Student: The site on this target, the SH2 domain of the Drosophila tyrosine kinase Btk, includes a tryptophan at the very start of the chain. An antibody Fv sits against it.

Target: WYVGDMSRQRAESLLKQGDKEGCFVVRKSSTKGLYTLSLHTKVPQSHVKHYHIKQNARCEYYLSEKHCCETIPDLINYHRHNSGGLACRLKSSP

Starting antibody: VH: QVQLVQSGAEVKKPGSSVKVSCKASGGIFSLIIISWVRQAPGQGLEWMGGILPSTGTANYAQKFQGRVTITADESTSTAYMELSSLRSEDTAVYYCARGGEYGSGRSLLYWGRGTLVTVSS VL: DIQMTQSPSTLSASVGDRVTITCRASEGIGIYVAWYQQKPGKAPKLLIYKADILQSGVPSRFSGSRSGTEFTLTISSLQPDDFATYYCQQNRGYIYTFGGGTKVEIK

Folding the sequences together gives this model.
């Protein structure tokens, strides 16, 4: 699911082509040292949402301040089981 | 399973440099910090520094700042540690180590076998 | 860098003894402490992370605890396989620090 430097547009095309609710990738953000989660949802219609993965003063990663993780893989695993403000849970990757 | 394979033992002269490699297999190389830890004969563990391969951002212990350079190559899943201006007290086993992907990401779960670097005239 | 003061440096014990090893951090580090076991000629092995979480495959006789900036590794009933050197490590931020180590020796 980690796609490195993949562009926003290429990530959208990849996820729309897969046409699966909860399909996602993680890519490097245009903001140096940060990441973006790109998530496909079909509600209300097929589209891709982009979420900035944030970091707190303890260098923990989060999408919601309610749950912070030490690493990006750990954060992704949490959100497989809890949407936590995302459009849906993380389900699959291309 | 994650494996860390380090380059072979080296013998170096004082004042020279050494560059040790650590090739990772299994897991997600780019998103977990890789650390370098050394241990002189009969001594304790010293954390030297670590790198997050996806950002190329390295951080170093104060003791090694200015002498150590840690790099990573995402395309080959390989991290490197270069120590310059070598002295006899730099004789040690040098380990690379990596956190777990699930809950233990800051802890050193996976270890290489170590690389002996001997600094002698 | 955050200092980790580990005590004792050497501990003599018999099989079946309860063993306690302590680390104190020079500043607040929350729960970001790991404990390692190392035997001669081998790489360290992770025992405990986040102060009190037992790594998979580690015997339940090992436990960790925290009180403020003081962290404790306990072996409830020492076994022959437990004679080794133990290290604490803080990993709260980007700079990690090991304690000085505790060698657990047979009495």
């Amino acid at each position: 699911w980690y796609v490195g430097d993949m562009s926003r547009q290429r990530a959208e095309s990849l996820l729309k082509q897969g046409d699966k609710e909860g399909c996602f990738v993680v890519r490097k953000s245009s903001t140096k040292g940060l990441y973006t989660l790109s998530l496909h949802t079909k509600v209300p219609q097929s589209h891709v949402k982009h979420y900035h993965i944030k970091q707190n003063a303890r260098c923990e990663y989060y999408l919601s301040e309610k749950h912070c993780c030490e690493t990006i893989p750990d954060l992704i695993n949490y959100h497989r089981h809890n949407s936590g403000g995302l459009a849906c849970r993380l389900k699959s990757s291309p | 399973q994650v494996q860390l394979v380090q380059s072979g033992a080296e013998v170096k002269k004082p004042g020279s440099s050494v560059k040790v490699s650590c090739k990772a297999s299994g897991g997600i190389f780019s998103l977990i910090i890789i650390s370098w830890v050394r241990q002189a004969p009969g001594q304790g563990l010293e954390w030297m520094g670590g790198i997050l391969p996806s950002t190329g951002t390295a951080n170093y212990a104060q003791k090694f700042q200015g002498r150590v350079t840690i790099t990573a190559d995402e395309s080959t899943s390989t991290a490197y540690m270069e120590l310059s201006s070598l002295r006899s007290e730099d004789t040690a086993v040098y380990y690379c180590a990596r956190g777990g992907e699930y809950g233990s990401g800051r802890s050193l779960l996976y270890w290489g076998r170590g690389t002996l670097v001997t600094v002698s005239s | 860098d955050i200092q980790m003061t580990q005590s004792p440096s050497t501990l003599s014990a018999s099989v079946g003894d309860r063993v306690t090893i302590t680390c104190r951090a020079s500043e607040g580090i929350g729960i970001y402490v790991a404990w390692y076991q190392q035997k001669p000629g081998k790489a360290p092995k992770l025992l405990i992370y986040k102060a009190d979480i037992l790594q998979s495959g580690v015997p339940s006789r090992f436990s960790g605890s925290r009180s403020g900036t003081e962290f404790t590794l306990t072996i409830s009933s020492l076994q022959p396989d437990d004679f080794a050197t133990y290290y604490c490590q803080q990993n709260r931020g980007y700079i990690y620090t090991f304690g000085g180590g505790t060698k657990v020796e047979i009495k």

How do they meet?

Tutor: That tryptophan, Trp1, joins Tyr2, Tyr35, Ile72 and Pro73 in a hydrophobic patch on the target, covered by heavy Leu31. Heavy CDR3 runs past the target's Glu70 and Asp74, and the light chain reaches Glu60 and Glu70. Antibody residues are always marked heavy or light, and numbering is sequential along each chain. Every structure and binding effect here is a computer prediction, with nothing measured.

Student: With the starting antibody as the reference, what does heavy L31I+L52D+R106S do?

Tutor: The modelled interface deteriorates sharply, and the mutant has no reliable placement on the target. In the reference, heavy Leu31 in CDR1 fills the hydrophobic patch, heavy Leu52 in CDR2 grazes Tyr35 and Tyr61, and heavy Arg106 in CDR3 hydrogen-bonds to the backbone of Arg58 and Cys59. Altered branching, a charge beside aromatic rings and a much shorter side chain could each hurt, but their effects can't be separated.

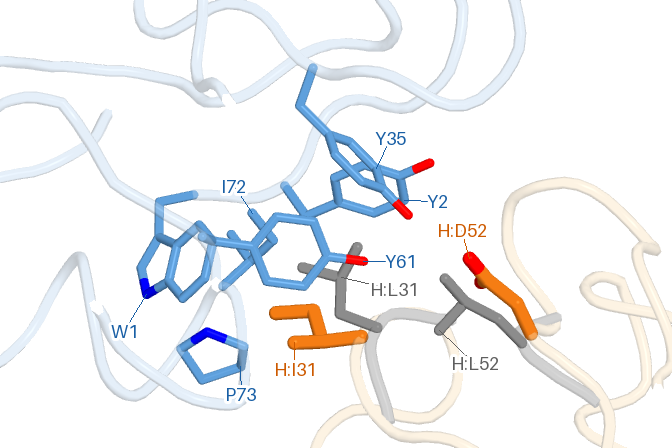
Heavy L31I+L52D is laid onto the reference pose near Trp1, Tyr35 and Tyr61, with old side chains gray, new ones orange and target residues blue. In every panel, a dashed line is a polar contact in that particular model; only those that persist from model to model count as bonds in the text.

Student: And light G30D, in CDR1?

Tutor: It is predicted to be tolerated, with no real gain, so the reference stays. The glycine has no stable contact, and the aspartate only brushes Arg58. Light Tyr32 meanwhile trades packing on Glu70 for packing on Arg58. Opposite charges lie close, but no salt bridge forms.

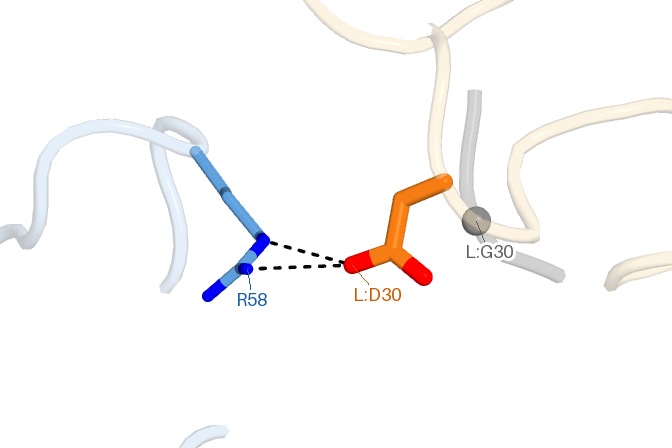
Light G30D is shown with the target's Arg58.

Student: What about heavy T55I+E101D with light Y32K?

Tutor: The modelled interface improves, and this mutant becomes the reference. Light Tyr32 hydrogen-bonds to Glu60 and rests on Glu70, whereas the lysine forms salt bridges with both, a natural match for an acidic patch. In CDR2, heavy Ile55 keeps the threonine's contact with Gly33 and adds nonpolar packing on Tyr35. In CDR3, heavy Asp101 has a backbone hydrogen bond to Thr71 in place of the glutamate's to Asp74.

Student: Is anything given up?

Tutor: Heavy Gly105 loses its backbone bond to Glu70, and heavy Arg106 its bonds to Arg58 and Cys59, although heavy Ile28 gains packing on Pro73. The predicted benefit belongs to the three mutations together.

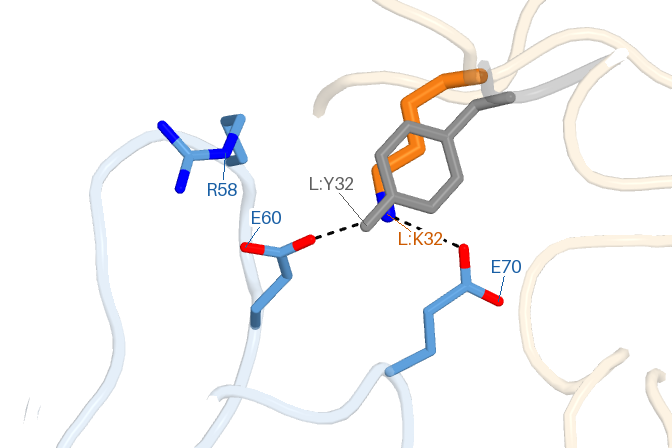
Light Y32K is shown with the target's Arg58, Glu60 and Glu70.

Student: How does heavy S30I+L31E+Y102I compare?

Tutor: It is predicted to be severely damaging, leaving no dependable pose. In the reference, heavy Ser30 lies against Tyr2, and heavy Tyr102 against Pro73, Asp74 and Asn77 in the target's helix. Replacing heavy Leu31 with glutamate would push a charge into the hydrophobic patch. That is a plausible cause, though either isoleucine may contribute.

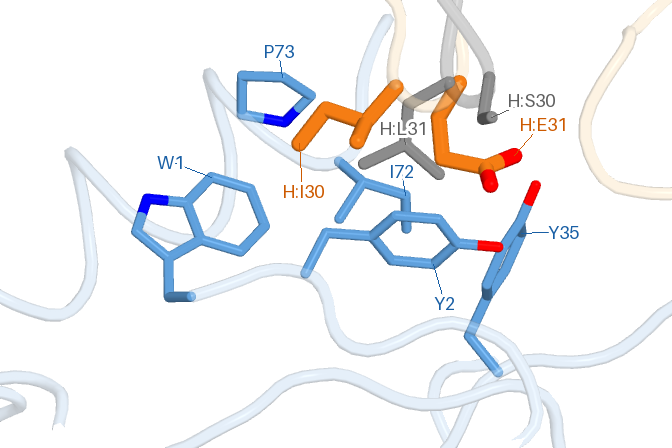
Heavy L31E+S30I is laid onto the reference pose by Trp1, Tyr2, Tyr35, Ile72 and Pro73.

Student: What happens with heavy S54W alone?

Tutor: The modelled interface deteriorates greatly. Heavy Ser54, in CDR2, packs against Tyr35 and hydrogen-bonds to it, while its backbone bonds to Lys28. Tryptophan lies against Tyr2, Lys28 and Tyr35 but makes neither bond, and heavy Leu31 loses touch with Ile72. Extra surface seems a poor exchange for a small, well-placed hydroxyl.

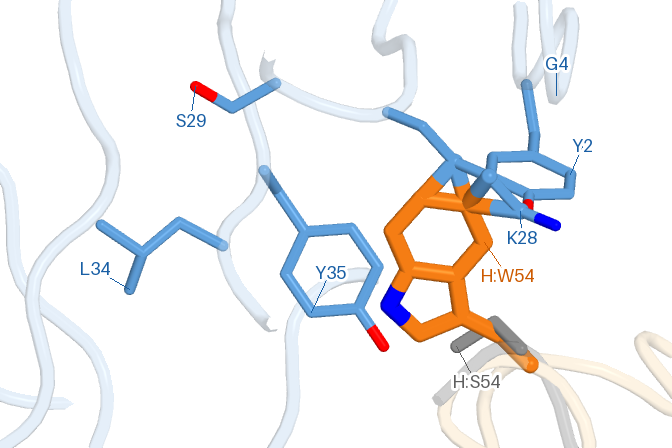
Heavy S54W is shown among target residues including Tyr2, Lys28 and Tyr35.

Student: And heavy D101M+Y102N+G103D, in CDR3?

Tutor: A large deterioration is predicted, with no trustworthy binding arrangement. In the reference this stretch follows the target's helix: the backbone of heavy Asp101 bonds to Thr71, heavy Tyr102 supplies a broad ring, and the backbone of heavy Gly103 bonds to Asp74. The mutant removes the ring and would put an acid near Asp74. Lost packing and repulsion are both possible, and neither is tested alone.

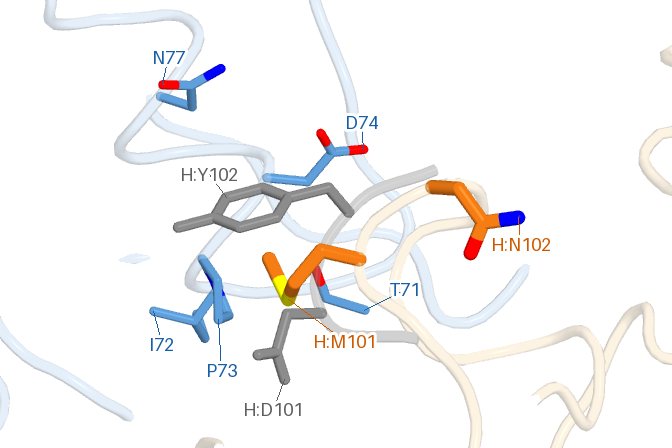
Heavy D101M+Y102N is laid onto the reference pose beside Thr71, Pro73, Asp74 and Asn77.

Student: What does light Y94F do?

Tutor: The modelled interface is essentially unchanged, and the tyrosine stays. Either ring at this light CDR3 position rests on Cys59, so the hydroxyl appears dispensable in this reference. Light Lys50 loses its packing on Glu70 without an evident cost.

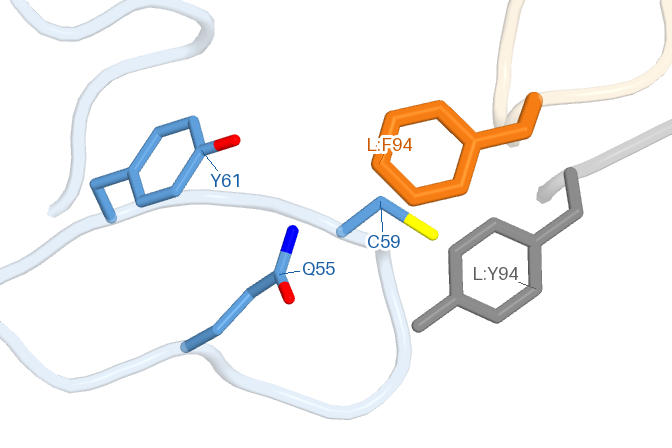
Light Y94F is shown with the target's Gln55, Cys59 and Tyr61.

Student: How about heavy S54V?

Tutor: Valine is predicted to be highly damaging, and the antibody's position becomes uncertain. It is far smaller than tryptophan, so sheer bulk is unlikely to be the whole explanation. Both replacements lack the serine hydroxyl that bonds to Tyr35, and both could crowd the approach to Lys28.

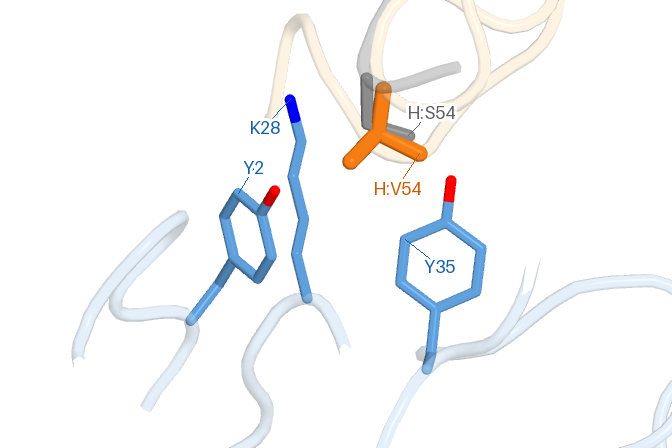
Heavy S54V is shown with the target's Tyr2, Lys28 and Tyr35.

Student: And heavy R106K?

Tutor: The modelled interface deteriorates drastically, with no convincing pose. Heavy Arg106 packs against Glu70 and bonds to it through its backbone. Lysine keeps the positive charge, so charge alone is evidently not enough. Arginine's reach and flat guanidinium group may matter, but the contacts don't fully explain a loss this large.

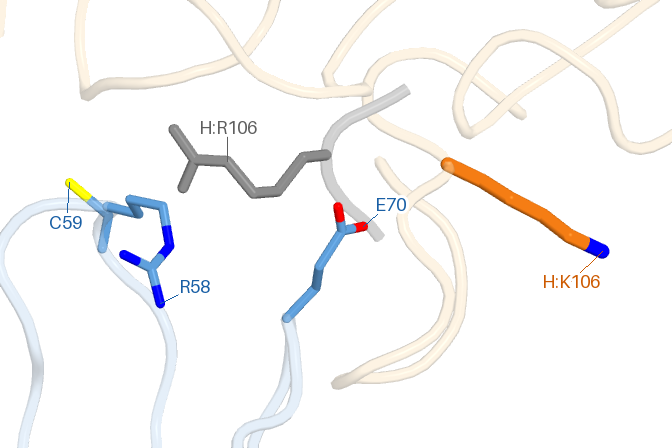
Heavy R106K is laid onto the reference pose near Arg58, Cys59 and Glu70.

Student: What comes of heavy L31F+L52F with light Y94R?

Tutor: The combination is predicted to be very damaging, although the antibody still docks. Heavy Phe31 keeps most of the leucine's partners but loses Pro73. Nearby, heavy Ile28 leaves Trp1 and Pro73, and heavy Ser30 leaves Tyr2. Heavy Phe52 touches Cys59 instead of grazing Tyr35 and Tyr61, light Arg94 stays on Cys59, and light Arg92 picks up Arg58. The larger rings may unseat heavy CDR1, though no single mutation can be blamed.

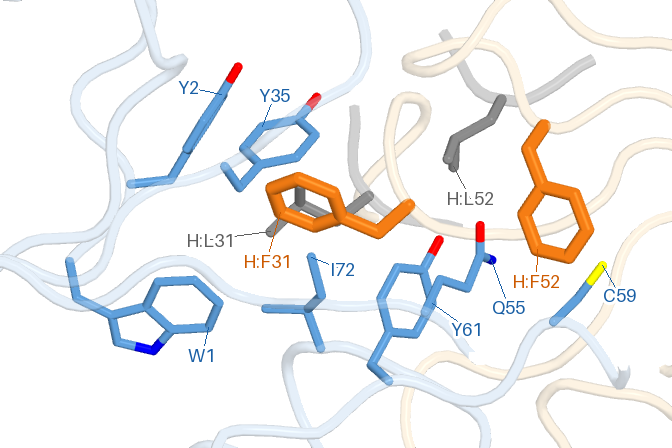
Heavy L31F+L52F is shown with target residues including Trp1, Tyr2, Tyr35, Cys59 and Tyr61.

Student: What about heavy G103S?

Tutor: It is predicted to be advantageous, and it is carried into the new reference. The glycine's backbone bond to Asp74 disappears, and the serine has no lasting contact of its own. However, heavy Gly105 regains its backbone bond to Glu70. Serine allows fewer backbone conformations than glycine, so it may work indirectly, settling CDR3 into a better shape.

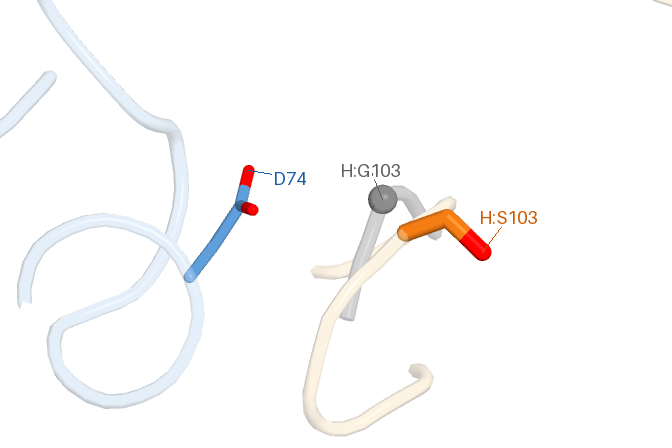
Heavy G103S is shown with the target's Asp74.

Student: How does heavy I55T+R106Y with light K32S fare?

Tutor: The modelled interface deteriorates substantially. Heavy Thr55 keeps Gly33 but gives up Tyr35, and light Ser32 makes no steady contact, so the salt bridges to Glu60 and Glu70 vanish. Heavy Tyr106 retains the arginine's contacts with Glu70 and hydrogen-bonds to the backbone of Cys59 and Glu70, yet that doesn't rescue the mutant. Removing two positive charges beside an acidic patch is a likely cost, though it isn't isolated.

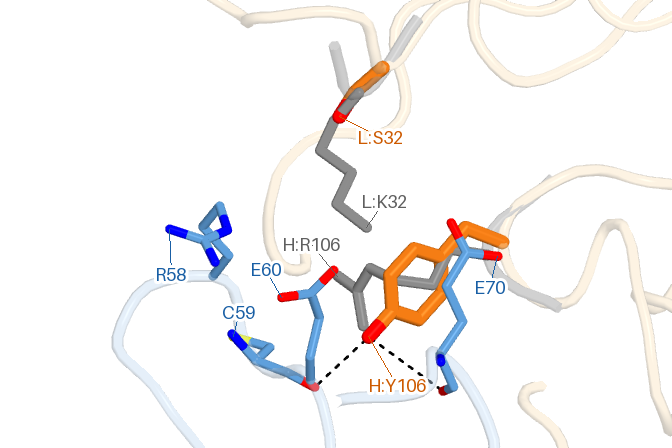
Heavy R106Y and light K32S are shown with the target's Arg58, Cys59, Glu60 and Glu70.

Student: And heavy S30N+S104H+R106M?

Tutor: These are predicted to be strongly damaging, and no credible pose emerges. In the reference, heavy Ser30 touches Tyr2, heavy Ser104 skims Glu70, and heavy Arg106 lies on Cys59 and Glu70. Methionine is long but lacks arginine's charged, hydrogen-bonding tip. The result agrees with the other replacements of that arginine, but enlarging either serine could also matter.

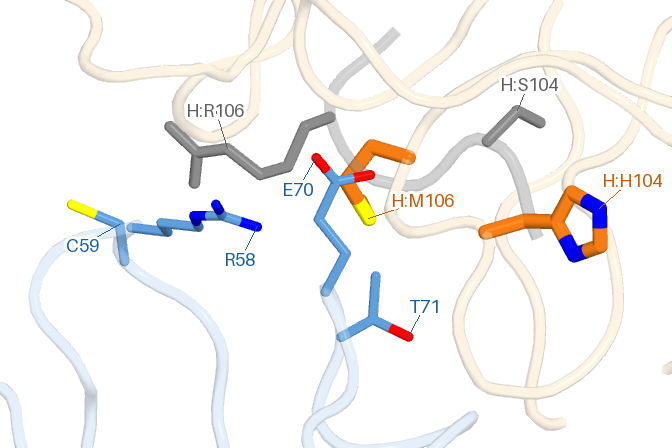
Heavy R106M+S104H is shown with the target's Arg58, Cys59, Glu70 and Thr71.

Student: What does heavy D101E do?

Tutor: It is predicted to be tolerated, with little difference either way, so the aspartate remains. The glutamate keeps the bond to Thr71, which uses the backbone, and adds packing on Pro73. Since this restores the starting residue, it suggests the earlier gain owes more to heavy T55I, light Y32K or both, though the background now differs.

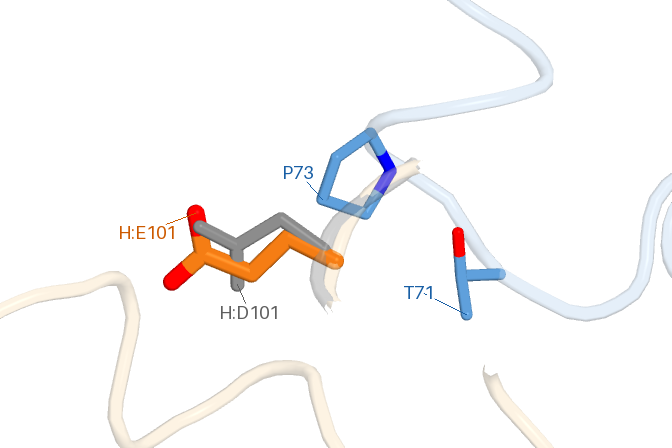
Heavy D101E is shown with the target's Thr71 and Pro73.

Student: And heavy S104K?

Tutor: The modelled interface deteriorates considerably. The serine only skims Glu70, and the lysine finds no stable partner despite that nearby acid. Heavy Gly105 loses its backbone bond to Glu70, and light Lys50 its packing there. A long, charged side chain probably disturbs the loop, which would also fit the histidine mutant.

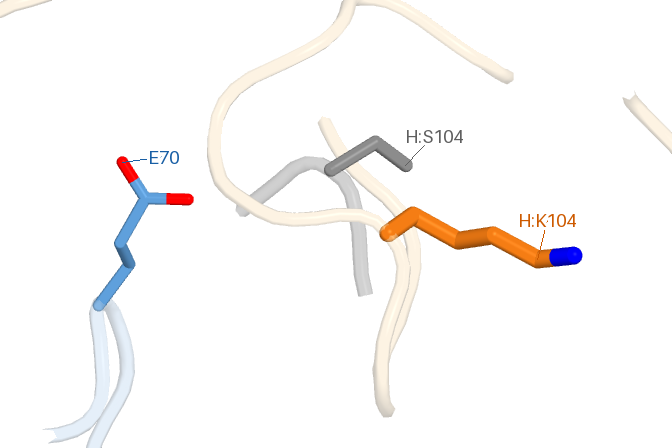
Heavy S104K is shown with the target's Glu70.

Student: Which design comes out best overall?

Tutor: The one with heavy T55I+E101D+G103S and light Y32K. Its modelled interface is confidently placed and greatly improved over the start.

Final antibody: VH: QVQLVQSGAEVKKPGSSVKVSCKASGGIFSLIIISWVRQAPGQGLEWMGGILPSIGTANYAQKFQGRVTITADESTSTAYMELSSLRSEDTAVYYCARGGDYSSGRSLLYWGRGTLVTVSS VL: DIQMTQSPSTLSASVGDRVTITCRASEGIGIKVAWYQQKPGKAPKLLIYKADILQSGVPSRFSGSRSGTEFTLTISSLQPDDFATYYCQQNRGYIYTFGGGTKVEIK

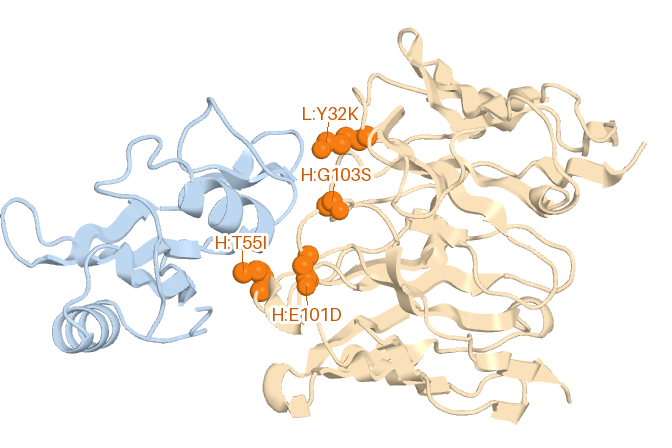
The final complex shows the target in pale blue, the antibody in pale orange and side chains that differ from the start as orange spheres.

Student: So what does this target want from a binder?

Tutor: The predictions favor nonpolar cover for the patch around Trp1, Tyr35 and Pro73, from heavy Leu31, Ile55 and Tyr102, though these are only varied in combinations. They favor a small hydroxyl at heavy 54, beside Lys28 and Tyr35. Around Glu60 and Glu70 they favor lysine at light 32 and specifically arginine at heavy 106, with serines at heavy 103 and 104 apparently helping the loop's backbone reach Glu70. Heavy 101 accepts either acid, and light 94 tyrosine or phenylalanine.

They argue against hydrophobic replacements at heavy 54, lysine at heavy 104 or 106 and, less certainly, charge or altered shape at heavy 31. Positive charge appears useful here only where it fits the geometry.